Biochemist: The target is RlpA, a bacterial endolytic peptidoglycan transglycosylase. Its sequence is: MLPTPAAPSLELDIEPIAGGVASYYGRHLAGARTASGQRFNPDALTCAHRTLAFGTKVQVTNPANGESVVVTVNDRGPFHGNRVIDLSHAAAEEIGILGKGSSKVELAVLND

The starting design, an 89-residue minibinder, is: MSEEEYLEELMKRVDEKVASLGLRVPPVDPILGTSVADVMKMSIEELADAMVKAIKEMKEEGEELGKEKFIKIEGPDEPLYFRVDLERR

This is the structural model for those sequences.
């Protein structure tokens, strides 16, 4: 009988990255082609980020209420101002920032 | 002309054209897969005129200064999408 090595912990490998101001795309933009080539689906949990590879999972936390959501990068931007991420409508709803225009968030990359 | 130079000149041209409306337009932000390379398929004047037309239409439908607005411009191949923040000059 060979002992099985202890399984690695199932803790997510979370790497904090620069946070900042988030905004979100409105539902009326549904079907627009993102930089990844995917169509924007406002009900999917997706985001735009300047540099993260498409497919990267990002945990977005609203520090005002403690809510978090995990989004997948499928678009580029935002490119100007102090915004660091644009969220899908569903993602913004999950963390309670709908109707605020823009809000401060904390970001972390989920690594495999 | 570099992509940075194109965007700077475009923003300057749009801002100049909306000044008579009492508006200013901070730097525009291409969104939803709109690359600067796609934007540059239009001349600066063509694109500036299209953006000003969209801004005038938004103003005529009711001004909501200080809120992000999104405009769609028909490009030669794909729609071009921008985020703009309209401000009173």
């Amino acid at each position: 009988m060979l002992p099985t090595p202890a399984a690695p912990s199932l803790e997510l490998d979370i790497e904090p990255i620069a946070g900042g101001v988030a905004s979100y795309y409105g539902r009326h933009l549904a079907g627009a082609r993102t930089a990844s080539g995917q169509r924007f689906n406002p009900d999917a949990l997706t985001c735009a980020h300047r540099t993260l590879a498409f497919g990267t999972k990002v945990q977005v936390t609203n520090p005002a209420n403690g809510e978090s959501v995990v989004v997948t990068v499928n678009d580029r931007g935002p490119f100007h101002g102090n915004r660091v991420i644009d969220l899908s409508h569903a993602a913004a709803e999950e963390i309670g920032i709908l109707g605020k225009g823009s809000s401060k968030v904390e970001l972390a990359v989920l690594n495999d | 002309m570099s992509e940075e130079e194109y965007l700077e000149e475009l923003m300057k041209r749009v801002d100049e054209k909306v000044a008579s409306l009492g508006l200013r337009v901070p730097p525009v932000d291409p969104i939803l897969g709109t690359s600067v390379a796609d934007v540059m398929k239009m001349s600066i004047e063509e694109l500036a005129d299209a953006m000003v037309k969209a801004i005038k239409e938004m103003k005529e439908e009711g001004e909501e200064l200080g809120k992000e607005k999104f405009i769609k411009i028909e490009g030669p191949d794909e729609p071009l999408y921008f985020r703009v923040d309209l401000e009173r000059r």

What is the site like?

Structural biologist: The target offers a hydrophobic patch of Tyr25, Leu29, Ala32 and Phe40, a loop carrying Pro78, Phe79 and His80, and charges at Asp75, Arg83 and Asp86. Every structure and binding effect we discuss is computed, not measured.

Biochemist: True or false: lysine in place of the binder's Arg83 would boost affinity.

Structural biologist: False; predicted affinity goes down. This third-strand arginine forms a salt bridge with target Asp86 and lies against the target's own Arg83 despite their like charges. With lysine, no reliable binding position emerges, suggesting that positive charge alone cannot replace the flat guanidinium group.

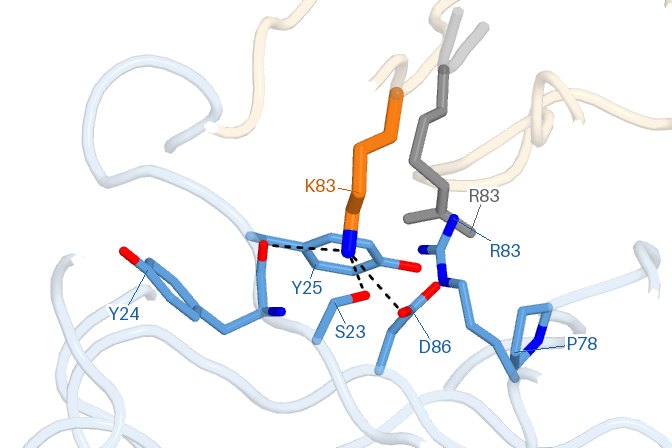
Lysine in place of binder Arg83 near target Arg83 and Asp86, with the old side chain gray, the new one orange and target residues blue. These views use one predicted model apiece and draw its polar contacts as dashes; some don't hold up in repeat predictions, and the text doesn't count them.

Biochemist: Assume arginine in place of Glu16 and aspartate in place of Pro27. Is binding predicted to drop?

Structural biologist: No, it's predicted to rise, and this becomes the parent sequence for further substitutions. On the first strand, Pro27 simply rests against target His80; aspartate also hydrogen-bonds to it and forms a salt bridge with target Arg83. Binder Leu7 and Glu8 now reach His80 too, and Pro30 meets target Phe79. Position 16, in the first helix, has no lasting contact either way, so aspartate is the likelier contributor, though it isn't tested alone.

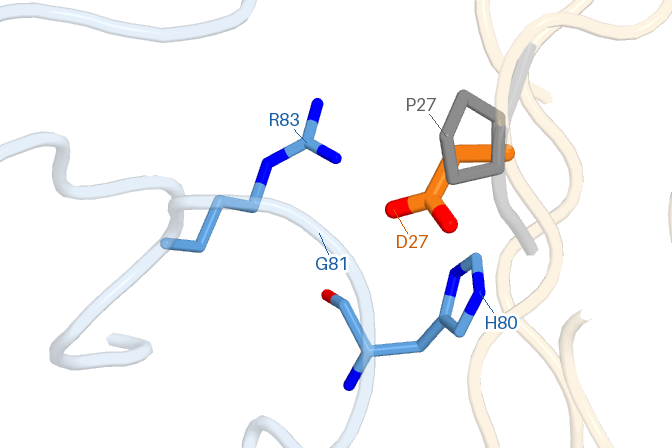
Aspartate in place of Pro27 near target His80 and Arg83, with the old binder overlaid on the new pose.

Biochemist: Do alanine in place of Leu32, proline in place of Gly66 and tyrosine in place of Phe70 render the binder less effective?

Structural biologist: Yes, far less effective in the prediction, with no dependable placement. Loop residue Leu32 normally fills the hydrophobic patch, which alanine is probably too short to do. But Phe70, on the second strand, also touches target Tyr25, His28 and Leu29, and proline could strain the noncontacting loop at 66, so the blame can't be assigned.

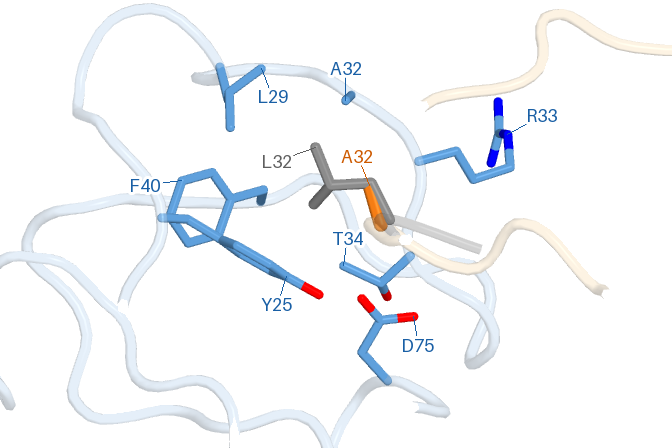
Alanine in place of Leu32, overlaid on the parent's pose near target Tyr25, Leu29 and Phe40.

Biochemist: Tell me whether leucine in place of Gly33, with phenylalanine in place of Val36, improves affinity.

Structural biologist: No, computed affinity drops sharply, and the binder's position becomes uncertain. The loop backbone at Gly33 hydrogen-bonds to target Asp75, while Val36, in the second helix, leans on target Phe79. Either larger side chain might crowd that close approach.

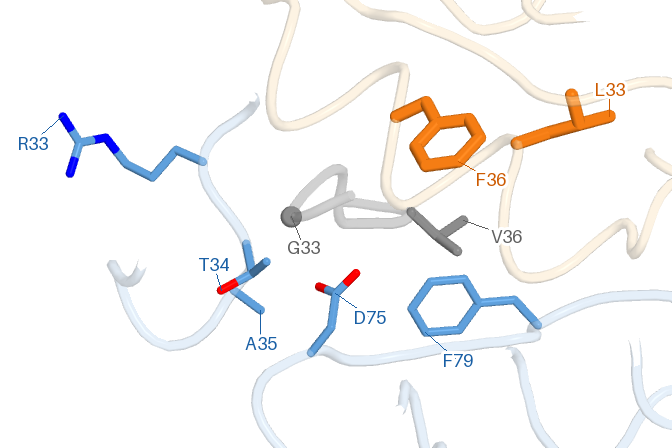
Leucine in place of Gly33 and phenylalanine in place of Val36, overlaid on the parent's pose near target Asp75 and Phe79.

Biochemist: Would glutamate in place of Phe70 make the binder better?

Structural biologist: Probably not; it looks worse. The ring touches target Tyr25, His28 and Leu29, whereas glutamate keeps only His28. Binder Tyr81 picks up Leu29, but polar links vanish from Glu8 to target His80, Asp27 to target Arg83, and Arg83 to target Ser23. The cost may reflect that wider shift in this particular parent.

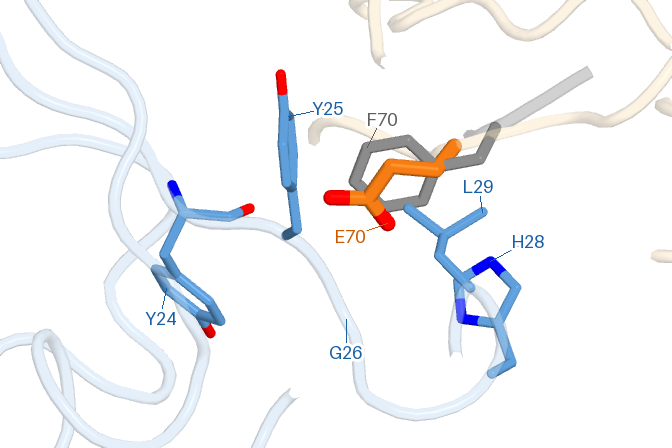
Glutamate in place of Phe70 near target Tyr25, His28 and Leu29.

Biochemist: Is a design with valine in place of both Lys69 and Ile71, plus tyrosine in place of Phe70, an upgrade over the parent sequence?

Structural biologist: No, it's a predicted downgrade. Tyrosine keeps target His28 and Leu29, trading contact with Tyr25 for a hydrogen bond to the Tyr24 backbone. Its strand neighbors have no persistent target contact before or after. The trade may be unfavorable, or the valines may act through the binder's fold.

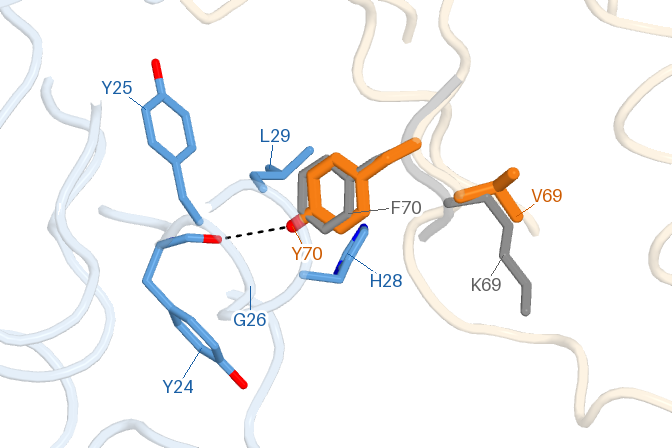
Tyrosine in place of Phe70 and valine in place of Lys69 near target Tyr24, His28 and Leu29.

Biochemist: True or false: threonine in place of Phe70 would boost affinity.

Structural biologist: True, predicted affinity goes up, and threonine joins the parent sequence. It touches only target Leu29, giving up Tyr25 and His28, so the contacts don't explain the gain. Threonine's branched side chain generally suits strands, which might help.

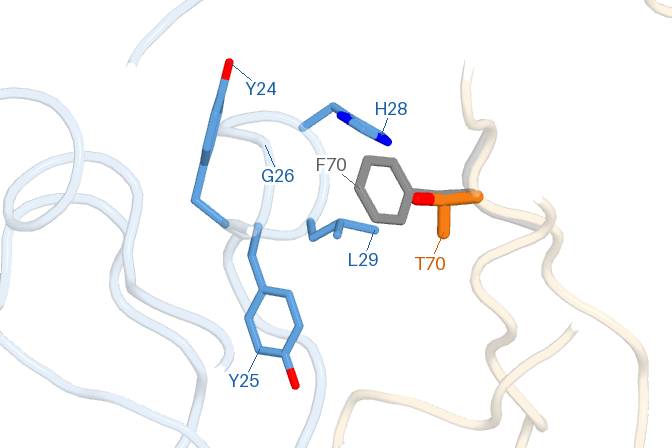
Threonine in place of Phe70 near target Tyr25, His28 and Leu29.

Biochemist: Assume histidine in place of Leu7 and tyrosine in place of both Asp29 and Arg83. Is binding predicted to drop?

Structural biologist: Yes, it's predicted to drop steeply. Position 7, in the first helix, lets go of target Phe79 and His80. On the first strand, Asp29 hydrogen-bonds to the backbone of those residues; tyrosine loses these bonds and lies against target His80 and Arg83, hydrogen-bonding to the latter. Tyr83 offers target Asp86 a hydrogen bond instead of a salt bridge, and binder Asp27 loses its salt bridge too. The new contacts apparently can't compensate.

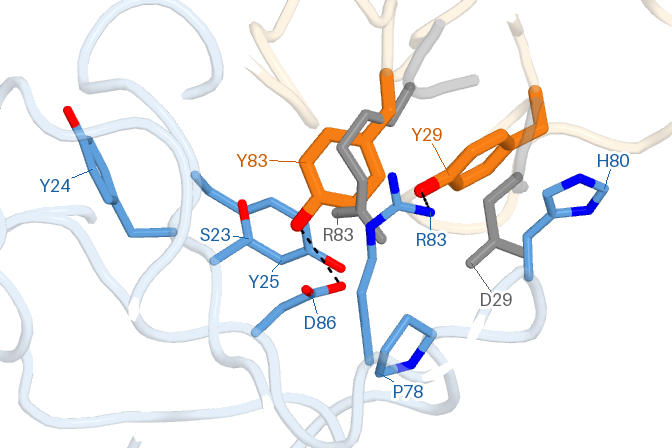
Tyrosine in place of binder Asp29 and Arg83 near target His80, Arg83 and Asp86.

Biochemist: Does tyrosine in place of both Leu32 and Glu68 render the binder less effective?

Structural biologist: Yes, it's predicted to be much less effective, and no convincing complex forms. Leu32 sits in the hydrophobic patch with its backbone hydrogen-bonded to target Tyr25 and Asp75, an arrangement tyrosine may not fit. Replacing Glu68, on the second strand, also removes a charge that pairs with target Arg83.

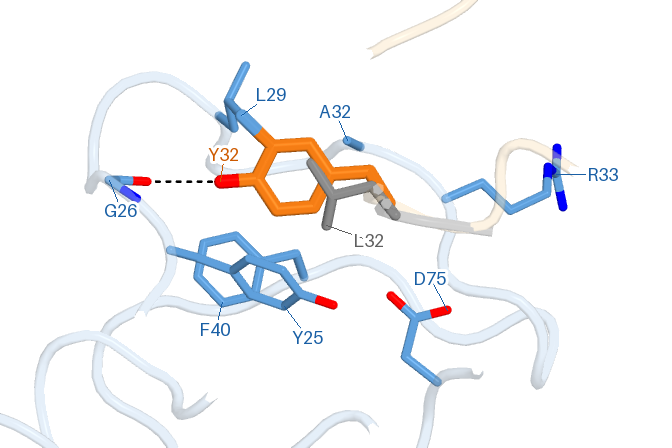
Tyrosine in place of Leu32 near target Tyr25, Phe40 and Asp75.

Biochemist: Tell me whether phenylalanine in place of Leu32, with aspartate in place of Glu68, improves affinity.

Structural biologist: No, modelled affinity falls a long way, leaving the binding geometry unresolved. Hydrophobicity and charge are both preserved, which points toward shape. A rigid ring may fit the patch less well than leucine, though this pair of substitutions can't separate that from shortening the acid facing target Arg83.

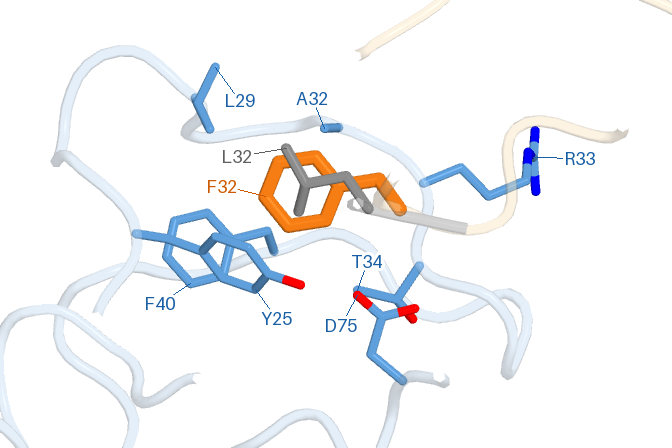
Phenylalanine in place of Leu32 near target Tyr25, Leu29 and Phe40.

Biochemist: Would phenylalanine in place of Ile31 make the binder better?

Structural biologist: Probably not; it looks far worse. This loop residue rests on target Tyr25, and the ring additionally reaches Leu29. However, binder Thr70 loses Leu29, Leu32 loses its backbone bond to Tyr25, and Asp27 no longer nestles against target His80. The extra bulk seems to displace other contacts.

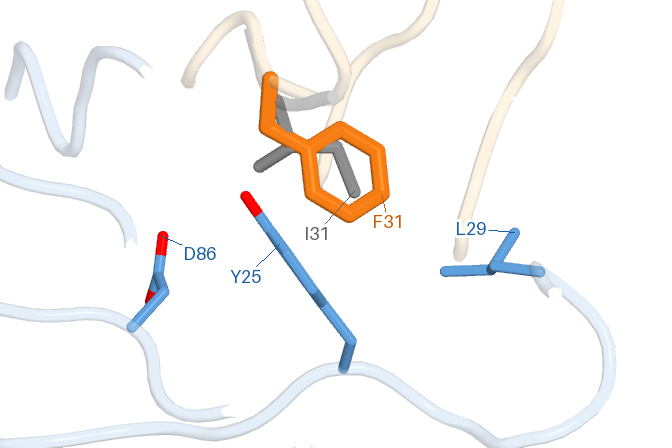
Phenylalanine in place of Ile31 near target Tyr25 and Leu29.

Biochemist: Take glutamine in place of Leu32, methionine in place of Thr34 and phenylalanine in place of Tyr81. Is that an upgrade?

Structural biologist: No, it's a large predicted downgrade, without a trustworthy docking position. In the parent sequence, loop residue Thr34 only grazes target Phe79, and Tyr81, on the third strand, covers target Leu29 and Ala32. Putting glutamine's polar amide into the hydrophobic patch is a plausible cause, but any of the three could contribute.

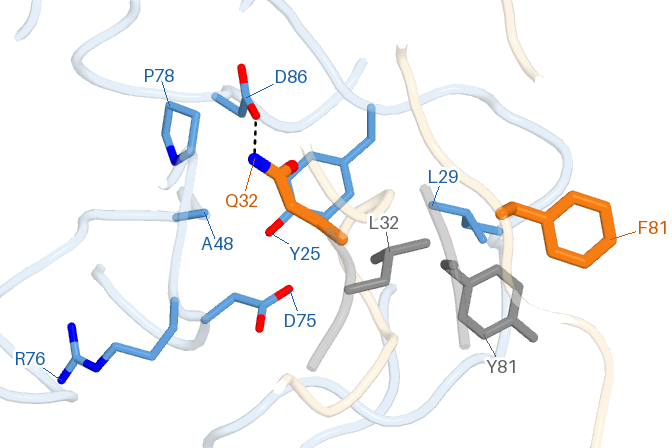
Glutamine in place of Leu32 and phenylalanine in place of Tyr81, with target Tyr25, Leu29 and Asp75.

Biochemist: True or false: proline in place of Asp29, with lysine in place of Arg83, would boost affinity.

Structural biologist: False; predicted affinity plunges, and the binder finds no settled position. Proline has neither a carboxylate nor a backbone NH, so it probably can't reproduce Asp29's hydrogen bonds to target Phe79 and His80. Lysine, replacing the arginine paired with target Asp86, is already unfavorable alone.

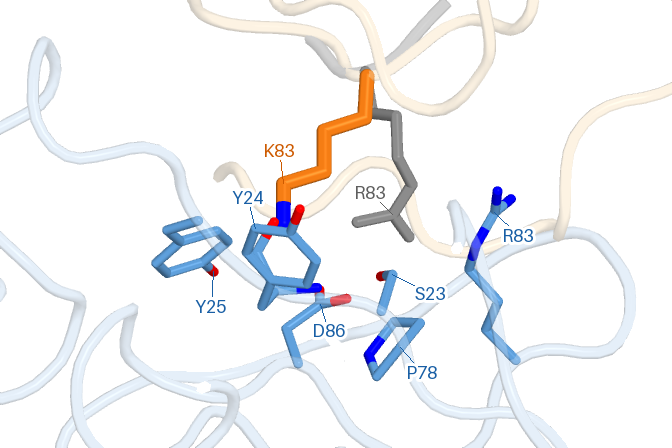
Lysine in place of binder Arg83, overlaid on the parent's pose near target Ser23, Arg83 and Asp86.

Biochemist: Assume aspartate in place of Glu8, asparagine in place of Leu32 and glutamine in place of Arg83. Is binding predicted to drop?

Structural biologist: Yes, it's predicted to drop heavily, with no clear binding mode. Asparagine brings polarity to the hydrophobic patch, and neutral glutamine can't form arginine's salt bridge with target Asp86. Any effect of shortening Glu8, which hydrogen-bonds from the first helix to target His80, can't be separated out.

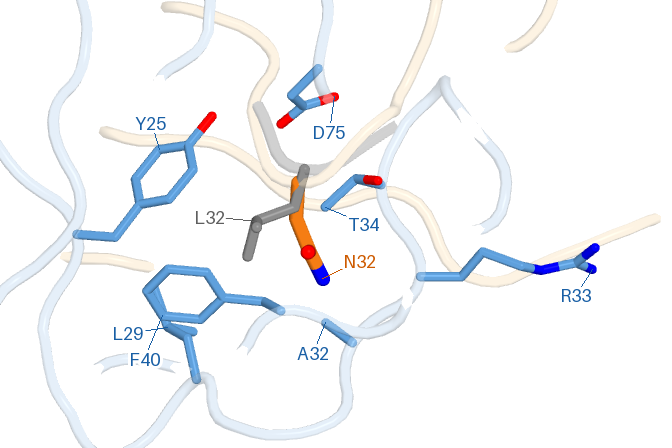
Asparagine in place of Leu32, overlaid on the parent's pose near target Tyr25, Leu29 and Phe40.

Biochemist: Do isoleucine in place of Asp27 and tyrosine in place of Asp29 render the binder less effective?

Structural biologist: Yes, far less effective by the prediction, which can't place it securely. Both aspartates hydrogen-bond to the target's His80 loop, and Asp27 also pairs with target Arg83. Bulkier, uncharged residues probably dismantle that polar network.

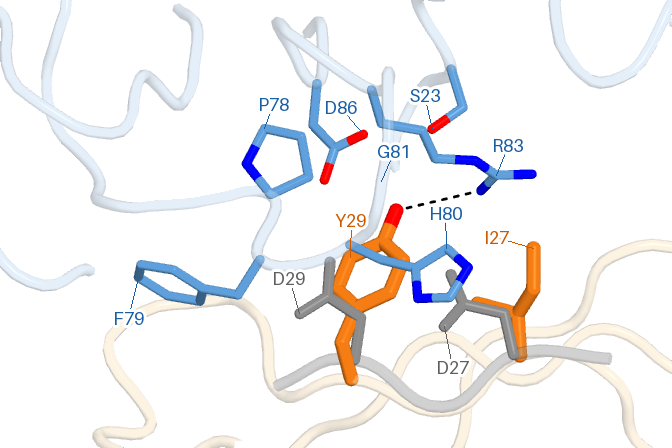
Isoleucine in place of Asp27 and tyrosine in place of Asp29, with target Phe79, His80 and Arg83.

Biochemist: Tell me whether affinity improves with aspartate in place of Glu8, glutamate in place of Thr70 and lysine in place of Glu78.

Structural biologist: Yes, computed affinity improves, and all three enter the parent sequence. Glu70 keeps threonine's contact with target Leu29, lies against His28, and hydrogen-bonds to His28 and the Gly26 backbone. Position 8 now bonds to target His80 through its backbone, while Asp27 loses its packing there. Loop position 78 gives up a faint touch on target Arg33. Glutamate at 70 fares worse in the earlier design, where it lacks these hydrogen bonds, so context probably matters and no substitution earns sole credit.

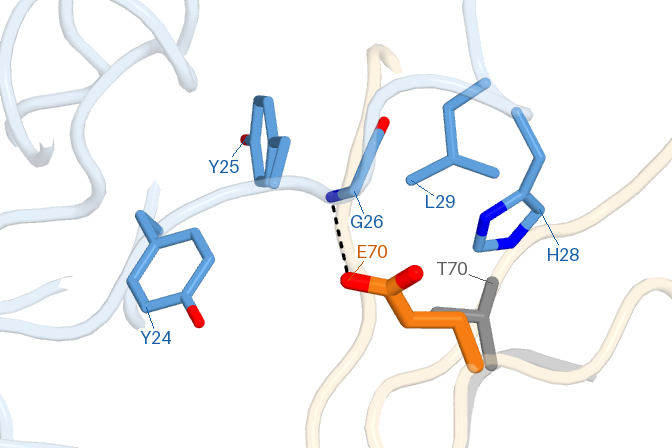
Glutamate in place of Thr70 near target Gly26, His28 and Leu29.

Biochemist: Would leucine in place of Met11, with aspartate in place of Glu68, make the binder better?

Structural biologist: Probably not; it looks about unchanged, so the parent sequence stays. In the first helix, Met11 presses on target His80, which leucine only brushes. Asp68 retains the salt bridge to target Arg83 and adds a hydrogen bond to Ser23. Both substitutions may be harmless, or their effects may cancel.

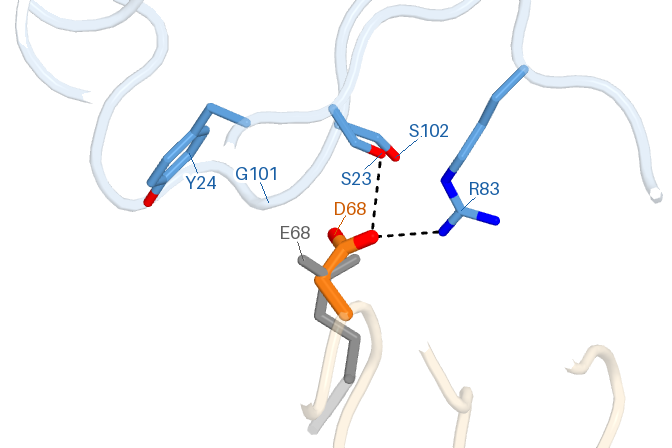
Aspartate in place of Glu68 near target Ser23 and Arg83.

Biochemist: Is lysine in place of Glu68, with valine in place of Arg83, an upgrade?

Structural biologist: No, it's a major predicted downgrade. Lys68 hydrogen-bonds to the target's Tyr24 backbone but forfeits the salt bridge to target Arg83, as does binder Asp85. Valine loses target Ser23 and Asp86 and scarcely reaches Arg83. New contacts, including a salt bridge from binder Asp29 to target Arg83, seem insufficient to repair the charge network.

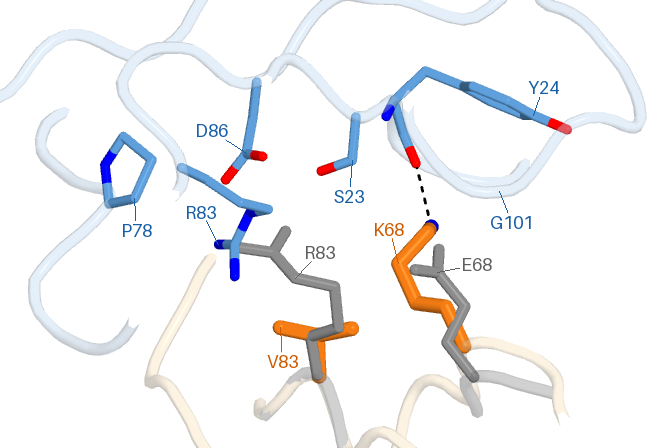
Lysine in place of Glu68 and valine in place of binder Arg83 near target Tyr24, Arg83 and Asp86.

Biochemist: True or false: glutamate in place of Asp8, with glycine in place of Leu32, would boost affinity.

Structural biologist: False; predicted affinity falls sharply, and the complex is poorly defined. Earlier parents accommodate Glu8 beside target His80, so suspicion falls on glycine, which offers the hydrophobic patch no side chain and may loosen the loop.

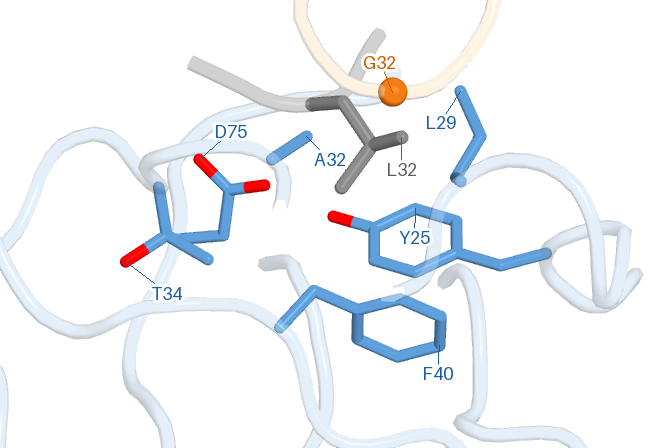
Glycine in place of Leu32 near target Tyr25, Leu29 and Phe40.

Biochemist: Which design comes out best overall?

Structural biologist: The one carrying Asp8, Arg16, Asp27, Glu70 and Lys78. It is predicted to bind far better than the start, with a confidently modelled interface. Its sequence is: MSEEEYLDELMKRVDRKVASLGLRVPDVDPILGTSVADVMKMSIEELADAMVKAIKEMKEEGEELGKEKEIKIEGPDKPLYFRVDLERR

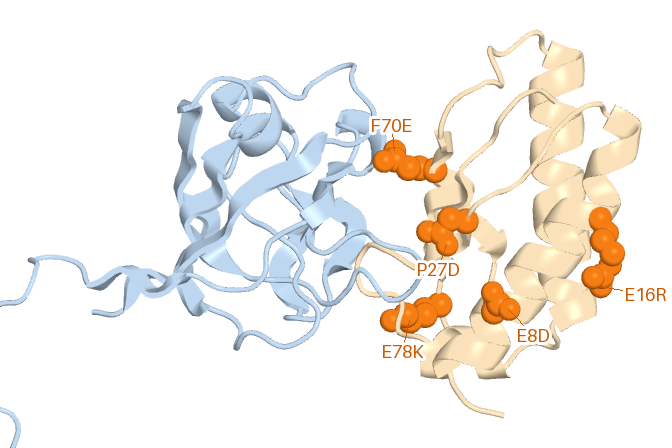
The whole final complex, with the target pale blue, the binder pale orange and side chains that differ from the start as orange spheres.

Biochemist: What does this target want from a binder?

Structural biologist: The predictions favor leucine at binder position 32, against target Tyr25, Leu29, Ala32 and Phe40. Every design with a smaller, polar or aromatic replacement fares far worse, though each carries other substitutions. Nearby, they favor keeping Ile31, Gly33 and Val36 over adding bulk.

Along the target's His80 loop, they favor small acids at binder positions 27 and 29, supported by Leu7, Asp8 and Met11 from the first helix. Around target Arg83, they favor acids at binder positions 27, 68 and 85, with either length apparently acceptable at 68. Binder position 83 does best as arginine, reaching target Ser23 and Asp86; even lysine falls short. Position 70 needs no ring: threonine serves, as does glutamate in a setting where it hydrogen-bonds to target Gly26 and His28.

The predictions disfavor crowding the loop around Leu32, removing or reversing those paired charges, and gaining a local contact at the expense of the surrounding network.